# Nanobody substitutions at a strand and helix of an FAD-binding domain

A lone cysteine, one residue from the end of the chain, marked the site studied on this FAD-binding PCMH-type domain-containing protein from Pseudomonadota. It lay in a helix beside a β-strand, and the site extended to the target's N-terminus. All structures and outcomes described here were computed, and no affinity was measured.

Target sequence: MGDLQVRNRGTIGGSVANNDPAADYPAASLALGATINTDQRSISADDFFTGLFETALGEGEIVTSVSFPTPDKAAYVKFPNPATRYALVGVFVASGSDGVRVAVTGAGQNGVFRAEALESTLNGNFSANALDGVSVSPDGLATDIHAAADYRAHLIGVMAKRAVDACS

Starting nanobody (VHH) sequence: QVQLQESGGGLVQAGGSLRLSCAASGSILRIDLMGWYRQAPGKQRELVAHSFFDGYTNYADSVKGRFTISRDNAKNTVYLQMNSLKPEDTAVYYCNAYIELPGGIFVLYWGQGTQVTVSS

Folding the sequences together gives this model.
């Protein structure tokens, strides 16, 4: 088994359990295709994050560990929010035998999400140049005092290109 | 540009010991998460050990008590001390690491691998 298993240790477990929209670990979990293990069951990352500050956890259920598959290539790039210690936009790109996954944190109205259009493009050609001209939709992205949704959409594209370049 | 290079592999008799090294070179801020993996001919790559920056370590059941992972952050180097080696430990050993680069970028790097052969 090639998976990295991380026992719940303070900030990591808390960040994953709360689906914090600005935290780095939900993006890592989703991009790497993690399995979230609880005291009751195992839940795929794809099914775990159900909304802003919401997860698939039931009442009293706690995360005990997270198992992370190890990809062939991976990178995480974030654009910092100068008003907070969290990313305004963070993009985690992972490429492995099961294809490309791209997770975005800091930008979604409903928390961390997979950027399917970017995944489709990169599965065809894993290069930053392949993302030239790909338009990231602002639909479902946050607008607040820090940035508008269209700016966040722009940043997702920029950060995705940087992540692909960094791990290519 | 960052590179990981393993060293310390070789031929050893069963019951012997080897110490593998994995050195990171290039412009890096720190090594964050790192691990050792191995792949025997015809088998899938498997995790051997991993280490977090905060000192947490984990080992595959097949190597617990025999192998020890350690790191020297000043040298950007990670080690795998392998004791009581068995023929079943024969494999190519790879290190990997998530490395923080200037500019807040975190990237996964893989080494090229080093052969360990344990004779009976």
């Amino acid at each position: 088994m090639g998976d990295l298993q991380v026992r719940n240790r303070g900030t990591i477990g808390g960040s994953v359990a709360n689906n914090d929209p600005a935290a780095d670990y939900p993006a890592a979990s989703l991009a790497l295709g993690a399995t979230i293990n609880t005291d009751q069951r195992s839940i795929s990352a794809d099914d775990f994050f159900t909304g802003l500050f919401e997860t698939a956890l039931g009442e009293g259920e706690i995360v005990t560990s997270v198992s992370f598959p190890t990809p062939d290539k991976a990178a995480y790039v974030k654009f910092p929010n100068p008003a907070t210690r969290y990313a305004l936009v963070g993009v985690f790109v992972a490429s492995g035998s099961d294809g490309v996954r791209v997770a975005v944190t800091g930008a979604g109205q409903n928390g961390v999400f997979r950027a399917e259009a970017l995944e489709s493009t990169l599965n065809g050609n894993f290069s930053a140049n392949a993302l030239d001209g790909v338009s990231v939709s602002p639909d479902g992205l946050a607008t607040d005092i820090h940035a508008a949704a269209d700016y966040r959409a722009h940043l997702i594209g920029v950060m995705a290109k940087r992540a692909v370049d960094a791990c290519s | 540009q960052v590179q990981l290079q393993e060293s310390g592999g070789g031929l050893v008799q069963a019951g012997g010991s080897l110490r593998l090294s994995c050195a990171a070179s290039g412009s890096i801020l720190r090594i964050d998460l790192m691990g050792w993996y191995r792949q025997a001919p015809g088998k899938q790559r498997e995790l051997v050990a991993h280490s977090f920056f905060d000192g947490y370590t984990n080992y595959a059941d097949s190597v617990k008590g025999r192998f020890t992972i350690s790191r020297d952050n000043a040298k950007n180097t990670v080690y795998l001390q392998m004791n009581s080696l068995k023929p079943e430990d024969t494999a190519v050993y790879y290190c990997n690491a998530y490395i923080e680069l200037p500019g807040g970028i975190f990237v996964l790097y893989w080494g090229q691998g080093t052969q360990v052969t344990v004779s009976s």

Residues are numbered sequentially along each chain, without an antibody numbering scheme. In the starting model, the binder's CDR3 ran alongside the target strand containing A74 and Y76, while CDR1, CDR2 and part of the framework faced the N-terminal segment. Each mutant was built from and compared with the template, the best design up to that point.

## 1. H50L+L108W

Binder H50, in CDR2, rested against target L4 and hydrogen-bonded to the Q5 backbone. Binder L108, in CDR3, contacted target P71 and A74 and shared a backbone hydrogen bond with the latter. The mutant was predicted to bind far more weakly, and no reliable binding mode emerged. Leucine cannot replace the histidine's side-chain hydrogen bond, and tryptophan may have been too large for its space, but the two effects were not separated.

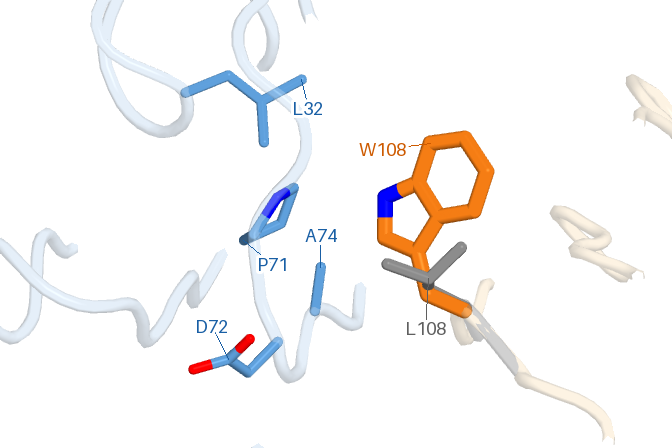
L108W overlaid on the template's pose near target L32, P71, D72 and A74, with the old side chain in gray, the new one in orange and target residues in blue. The close-ups each come from a single predicted structure, whose polar contacts are dashed; the text counts only contacts that most of the models share.

## 2. L108P

This substitution altered only binder L108, with its side-chain contacts to target P71 and A74 and its backbone bond to A74. Predicted affinity was much lower, and the nanobody could not be placed with confidence. Proline lacks an amide hydrogen and restricts the backbone, so it probably disrupted the pairing of CDR3 with the target strand.

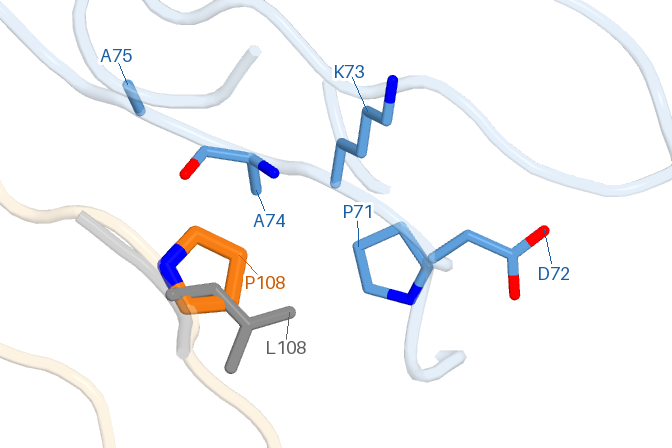
L108P overlaid on the template's pose, beside target P71, D72, K73, A74 and A75.

## 3. Y98L

Binder Y98, near the start of CDR3, lay against target A74. Leucine here was predicted to diminish binding sharply and left the complex without a dependable model. Because leucine is also hydrophobic, the result suggested that the reach or flat shape of the ring mattered.

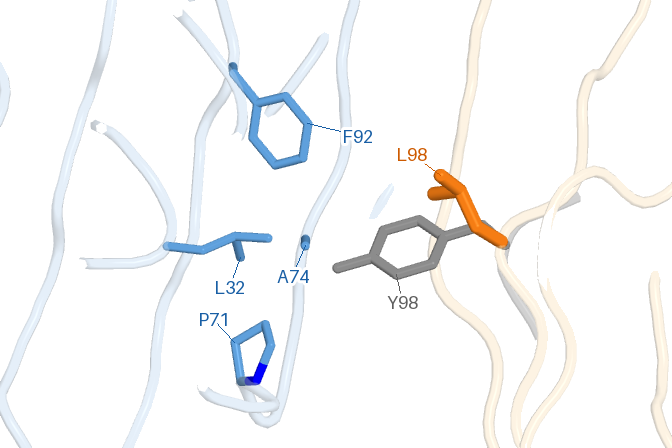
Y98L with target L32, P71, A74 and F92.

## 4. Y109S

Binder Y109, in CDR3, only grazed target A166. With serine, predicted binding was essentially unchanged, and the template was retained. S109 made no lasting contact with the target. Elsewhere, binder G104 gained a backbone hydrogen bond to target K78, and binder V107 reached A75. Binder H50, Y56 and V107 lost their links to target Q5, R7 and C167, respectively. The ring appeared dispensable, and the other shifts may have offset one another.

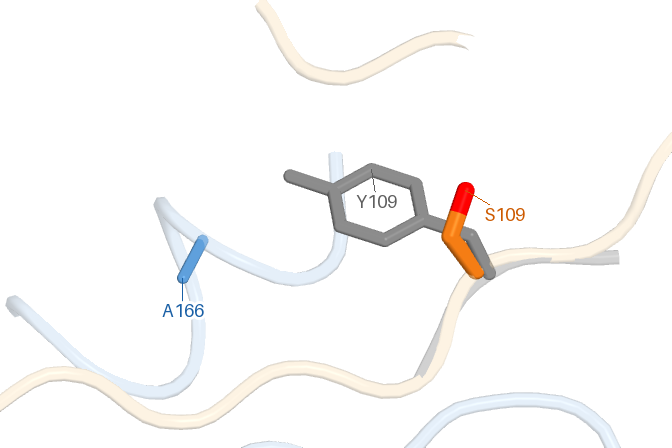
Y109S next to target A166.

## 5. D32K

Binder D32, in CDR1, had no persistent contact with the target. The lysine mutant scored above the template and replaced it. K32 likewise formed no stable contact, so direct interactions did not explain the gain. The charge reversal may have altered longer-range electrostatics or the conformation of the loop.

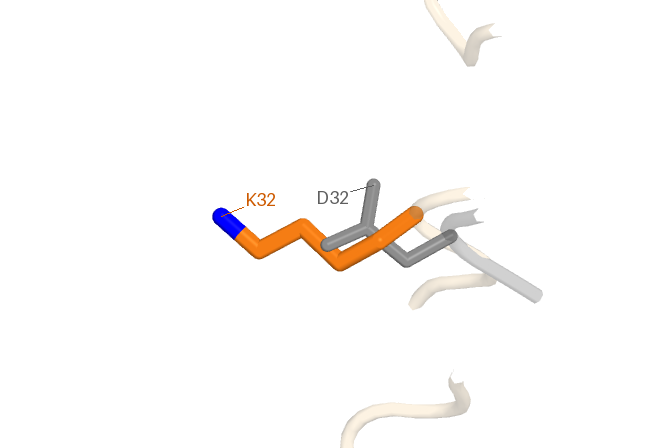
D32K, with no target residue near enough to be drawn.

## 6. N58Y+G104T

In the D32K template, binder N58 of CDR2 brushed target Q5, and binder G104 of CDR3 lay in loose contact with target Y76, V77 and K78. Predicted binding was reduced, and neither substitution was kept. Nevertheless, Y58 settled against Q5, while T104 contacted K78 and formed a backbone hydrogen bond with it. These closer contacts did not account for the decline, which could not be assigned to either residue.

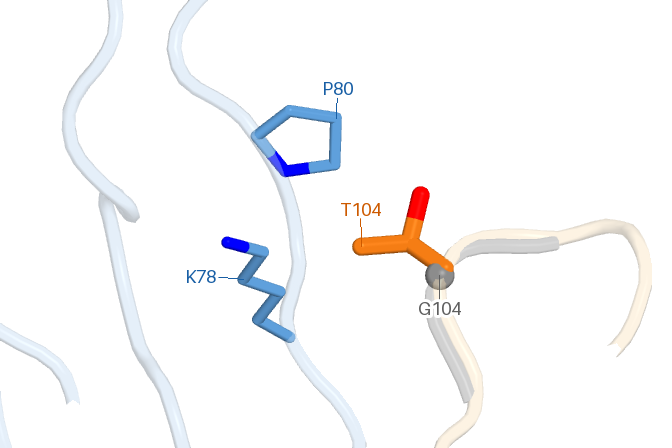
G104T beside target K78 and P80.

## 7. Y98K

In this template, binder Y98 lightly touched target L32, P71, A74 and F92. The lysine mutant scored far below the template, and its placement on the target was uncertain. All four target residues are nonpolar, so a flexible, charged side chain was probably a poor replacement for the ring.

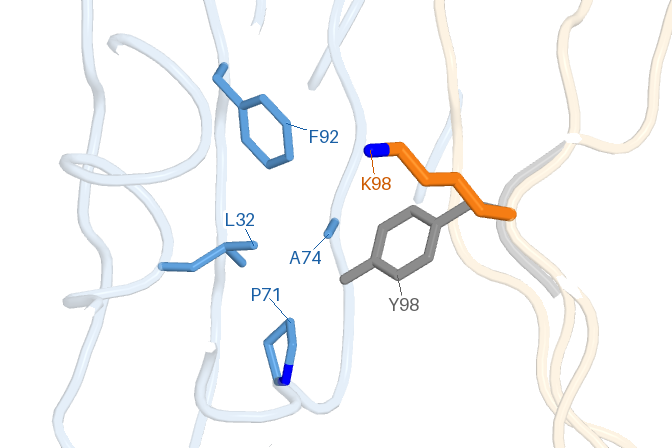
Y98K overlaid on the template's pose among target L32, P71, A74 and F92.

## 8. Y98D+F106Y

Binder Y98 bordered the same nonpolar patch, while binder F106, also in CDR3, leaned on target Y76 and paired with its backbone. Together, the substitutions gave a much lower predicted affinity and no trustworthy complex. A short, charged aspartate would be expected to suit the patch poorly, in keeping with the other non-aromatic replacements at position 98. The effect of F106Y alone remained unknown.

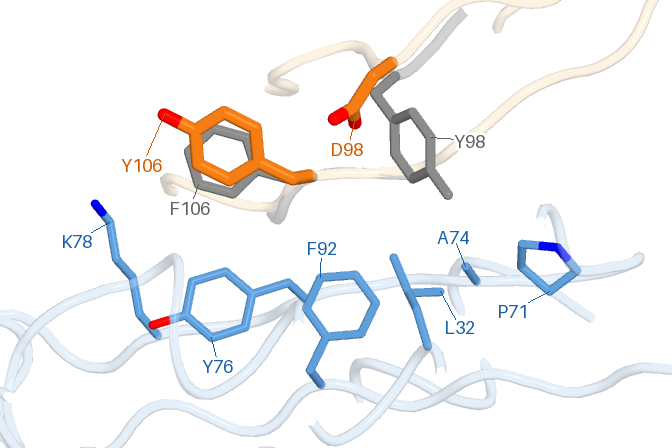
Y98D and F106Y overlaid on the template's pose, with target L32, P71, A74, Y76, K78 and F92.

## 9. G55K

Binder G55, in CDR2, did not engage the target consistently. Lysine left predicted binding about the same and was not carried forward. K55 also stayed clear of the target and probably faced solvent. Adding positive charge was therefore not enough in itself to reproduce the gain seen with D32K.

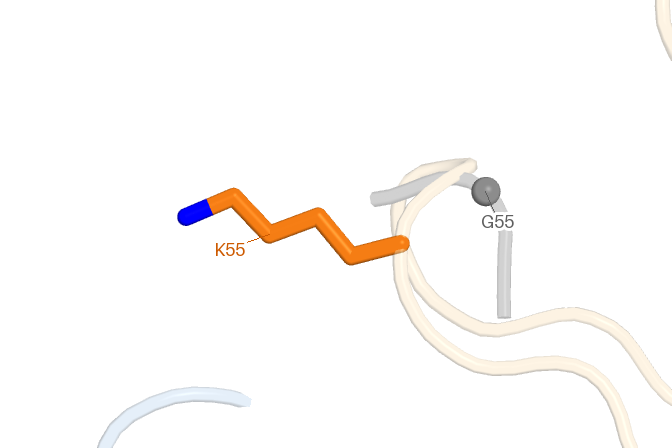
G55K, with no target residue within drawing range.

## 10. V107L+L108Y

Binder V107, in CDR3, sat against A166 and C167 of the target helix, and its neighbor L108 met target P71 and A74. Predicted binding was greatly reduced, with no well-defined arrangement of the two proteins. Both new side chains were larger and may have crowded a segment whose backbone had to approach the target strand closely.

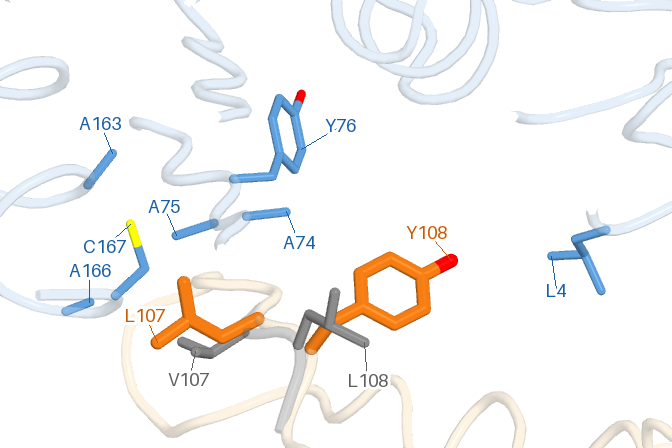
V107L and L108Y overlaid on the template's pose, with target L4, A74, A75, Y76, A163, A166 and C167.

## 11. V107I+L108F

Binder V107, facing the target helix, and L108, facing target P71 and A74, were again replaced together. This mutant was predicted to bind much more weakly, and its docking was unreliable. Isoleucine preserved valine's β-branching and phenylalanine added no polar group, which pointed to size or shape as the problem. All three mutants with an aromatic residue at 108 had fared badly, although each carried a second substitution.

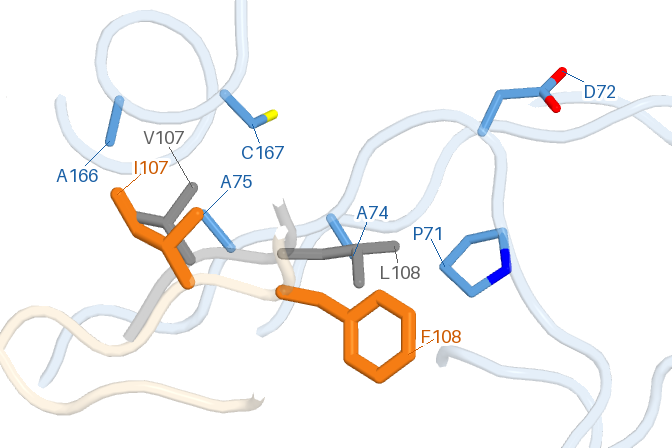
V107I and L108F with target P71, D72, A74, A75, A166 and C167.

## 12. F52L+Y98F

Binder F52, in CDR2, contacted target V6, and binder Y98 skirted target L32, P71, A74 and F92. The pair was predicted to boost binding, and the mutant became the template. L52 had no consistent target contact, whereas F98 nestled against F92. Keeping the ring while removing its hydroxyl plausibly suited this nonpolar patch, which would fit the losses with leucine, lysine and aspartate. However, neither substitution was tested alone.

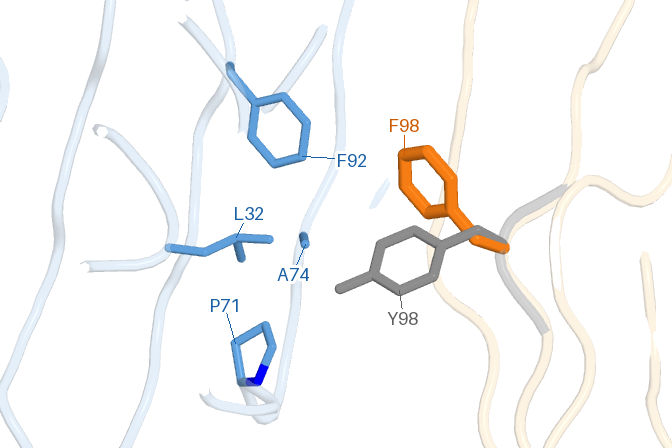
Y98F with target L32, P71, A74 and F92.

## 13. Y56V+G104N

Binder Y56, in CDR2, lay along target R7 and R9, and in the current template binder G104 already shared a backbone hydrogen bond with target K78. Predicted affinity was higher, so both substitutions were carried forward. V56 retained only the R9 contact. N104 kept the backbone bond and added contacts with K78 and P80, perhaps extending the interface along the strand. Threonine had also touched K78, in a mutant that scored lower, but the different accompanying substitutions prevented a direct comparison.

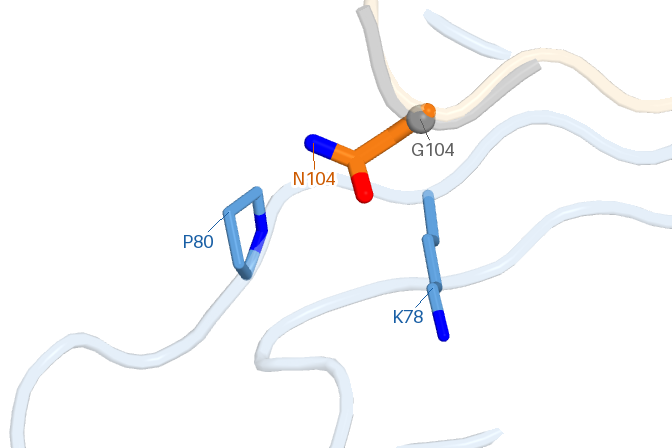
G104N beside target K78 and P80.

## 14. V107P

Binder V107 still contacted both A166 and C167 of the target. The proline mutant scored far below the template. P107 kept only the A166 contact, and the nanobody shifted position. Binder F98 and I105 gained contacts with target A74 and R162, respectively, but framework Y37 lost its hydrogen bond to target T70, and framework L47 left target G2. Proline probably distorted the paired CDR3 segment enough to displace the framework.

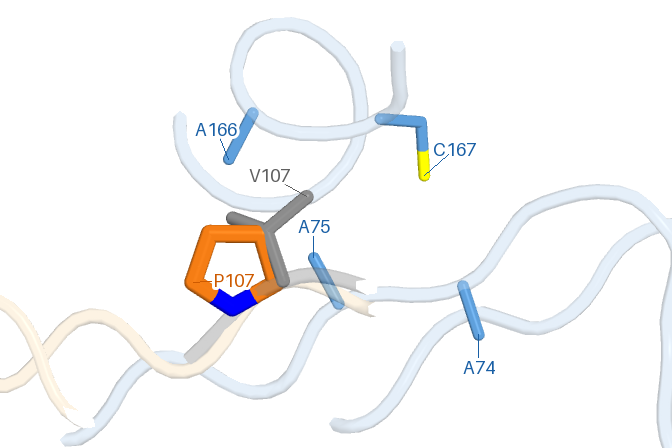
V107P with target A74, A75, A166 and C167.

## 15. L33I+V56D

Binder L33, in CDR1, rested on target L4, and binder V56 on target R9. Predicted binding was effectively unchanged, and the template stood. I33 preserved the L4 contact, D56 formed a salt bridge with R9, and binder N58 gained a hydrogen bond to target R7. The cost of desolvating these polar groups may have canceled their benefit, or L33I may have masked it.

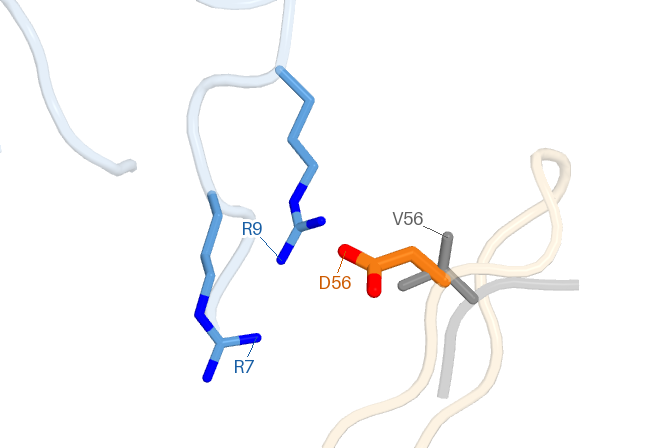
V56D near target R7 and R9.

## The resulting design

The best design was mutant 13, carrying D32K+F52L+Y56V+Y98F+G104N. It was predicted to bind far more tightly than the starting nanobody, and its interface was modelled with confidence.

Final sequence: QVQLQESGGGLVQAGGSLRLSCAASGSILRIKLMGWYRQAPGKQRELVAHSLFDGVTNYADSVKGRFTISRDNAKNTVYLQMNSLKPEDTAVYYCNAFIELPGNIFVLYWGQGTQVTVSS

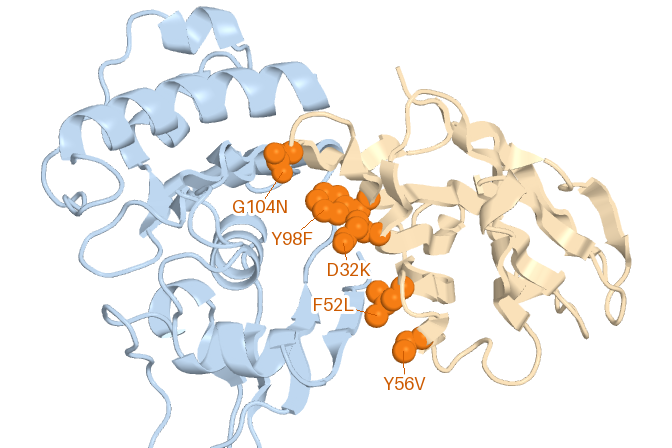
The whole final complex, with the target in pale blue, the binder in pale orange and side chains that differ from the start as orange spheres.

## What the predictions favored

The predictions favored a CDR3 that paired with the target strand, with backbone hydrogen bonds from binder N104, F106 and L108 to target K78, Y76 and A74. Mostly nonpolar side chains accompanied this pairing: binder I105 against target V77, F106 against Y76, a compact V107 against A166 and C167, and L108 against P71 and A74. Position 98 appeared to need an aromatic ring, with phenylalanine meeting target F92 in the best design.

Around this core, binder Y37 and W110 held target T70 through contacts and added hydrogen bonds to the T70–D72 loop. Binder Q44, R45 and L47 met target M1 and G2, and binder L33 and H50 covered target L4. Lysine was preferred to aspartate at binder position 32, for reasons the contacts did not reveal, while positions 55 and 109 tolerated the substitutions tried.

The predictions argued against proline at 107 or 108, non-aromatic residues at 98 and, less certainly, bulkier side chains at 107 and 108.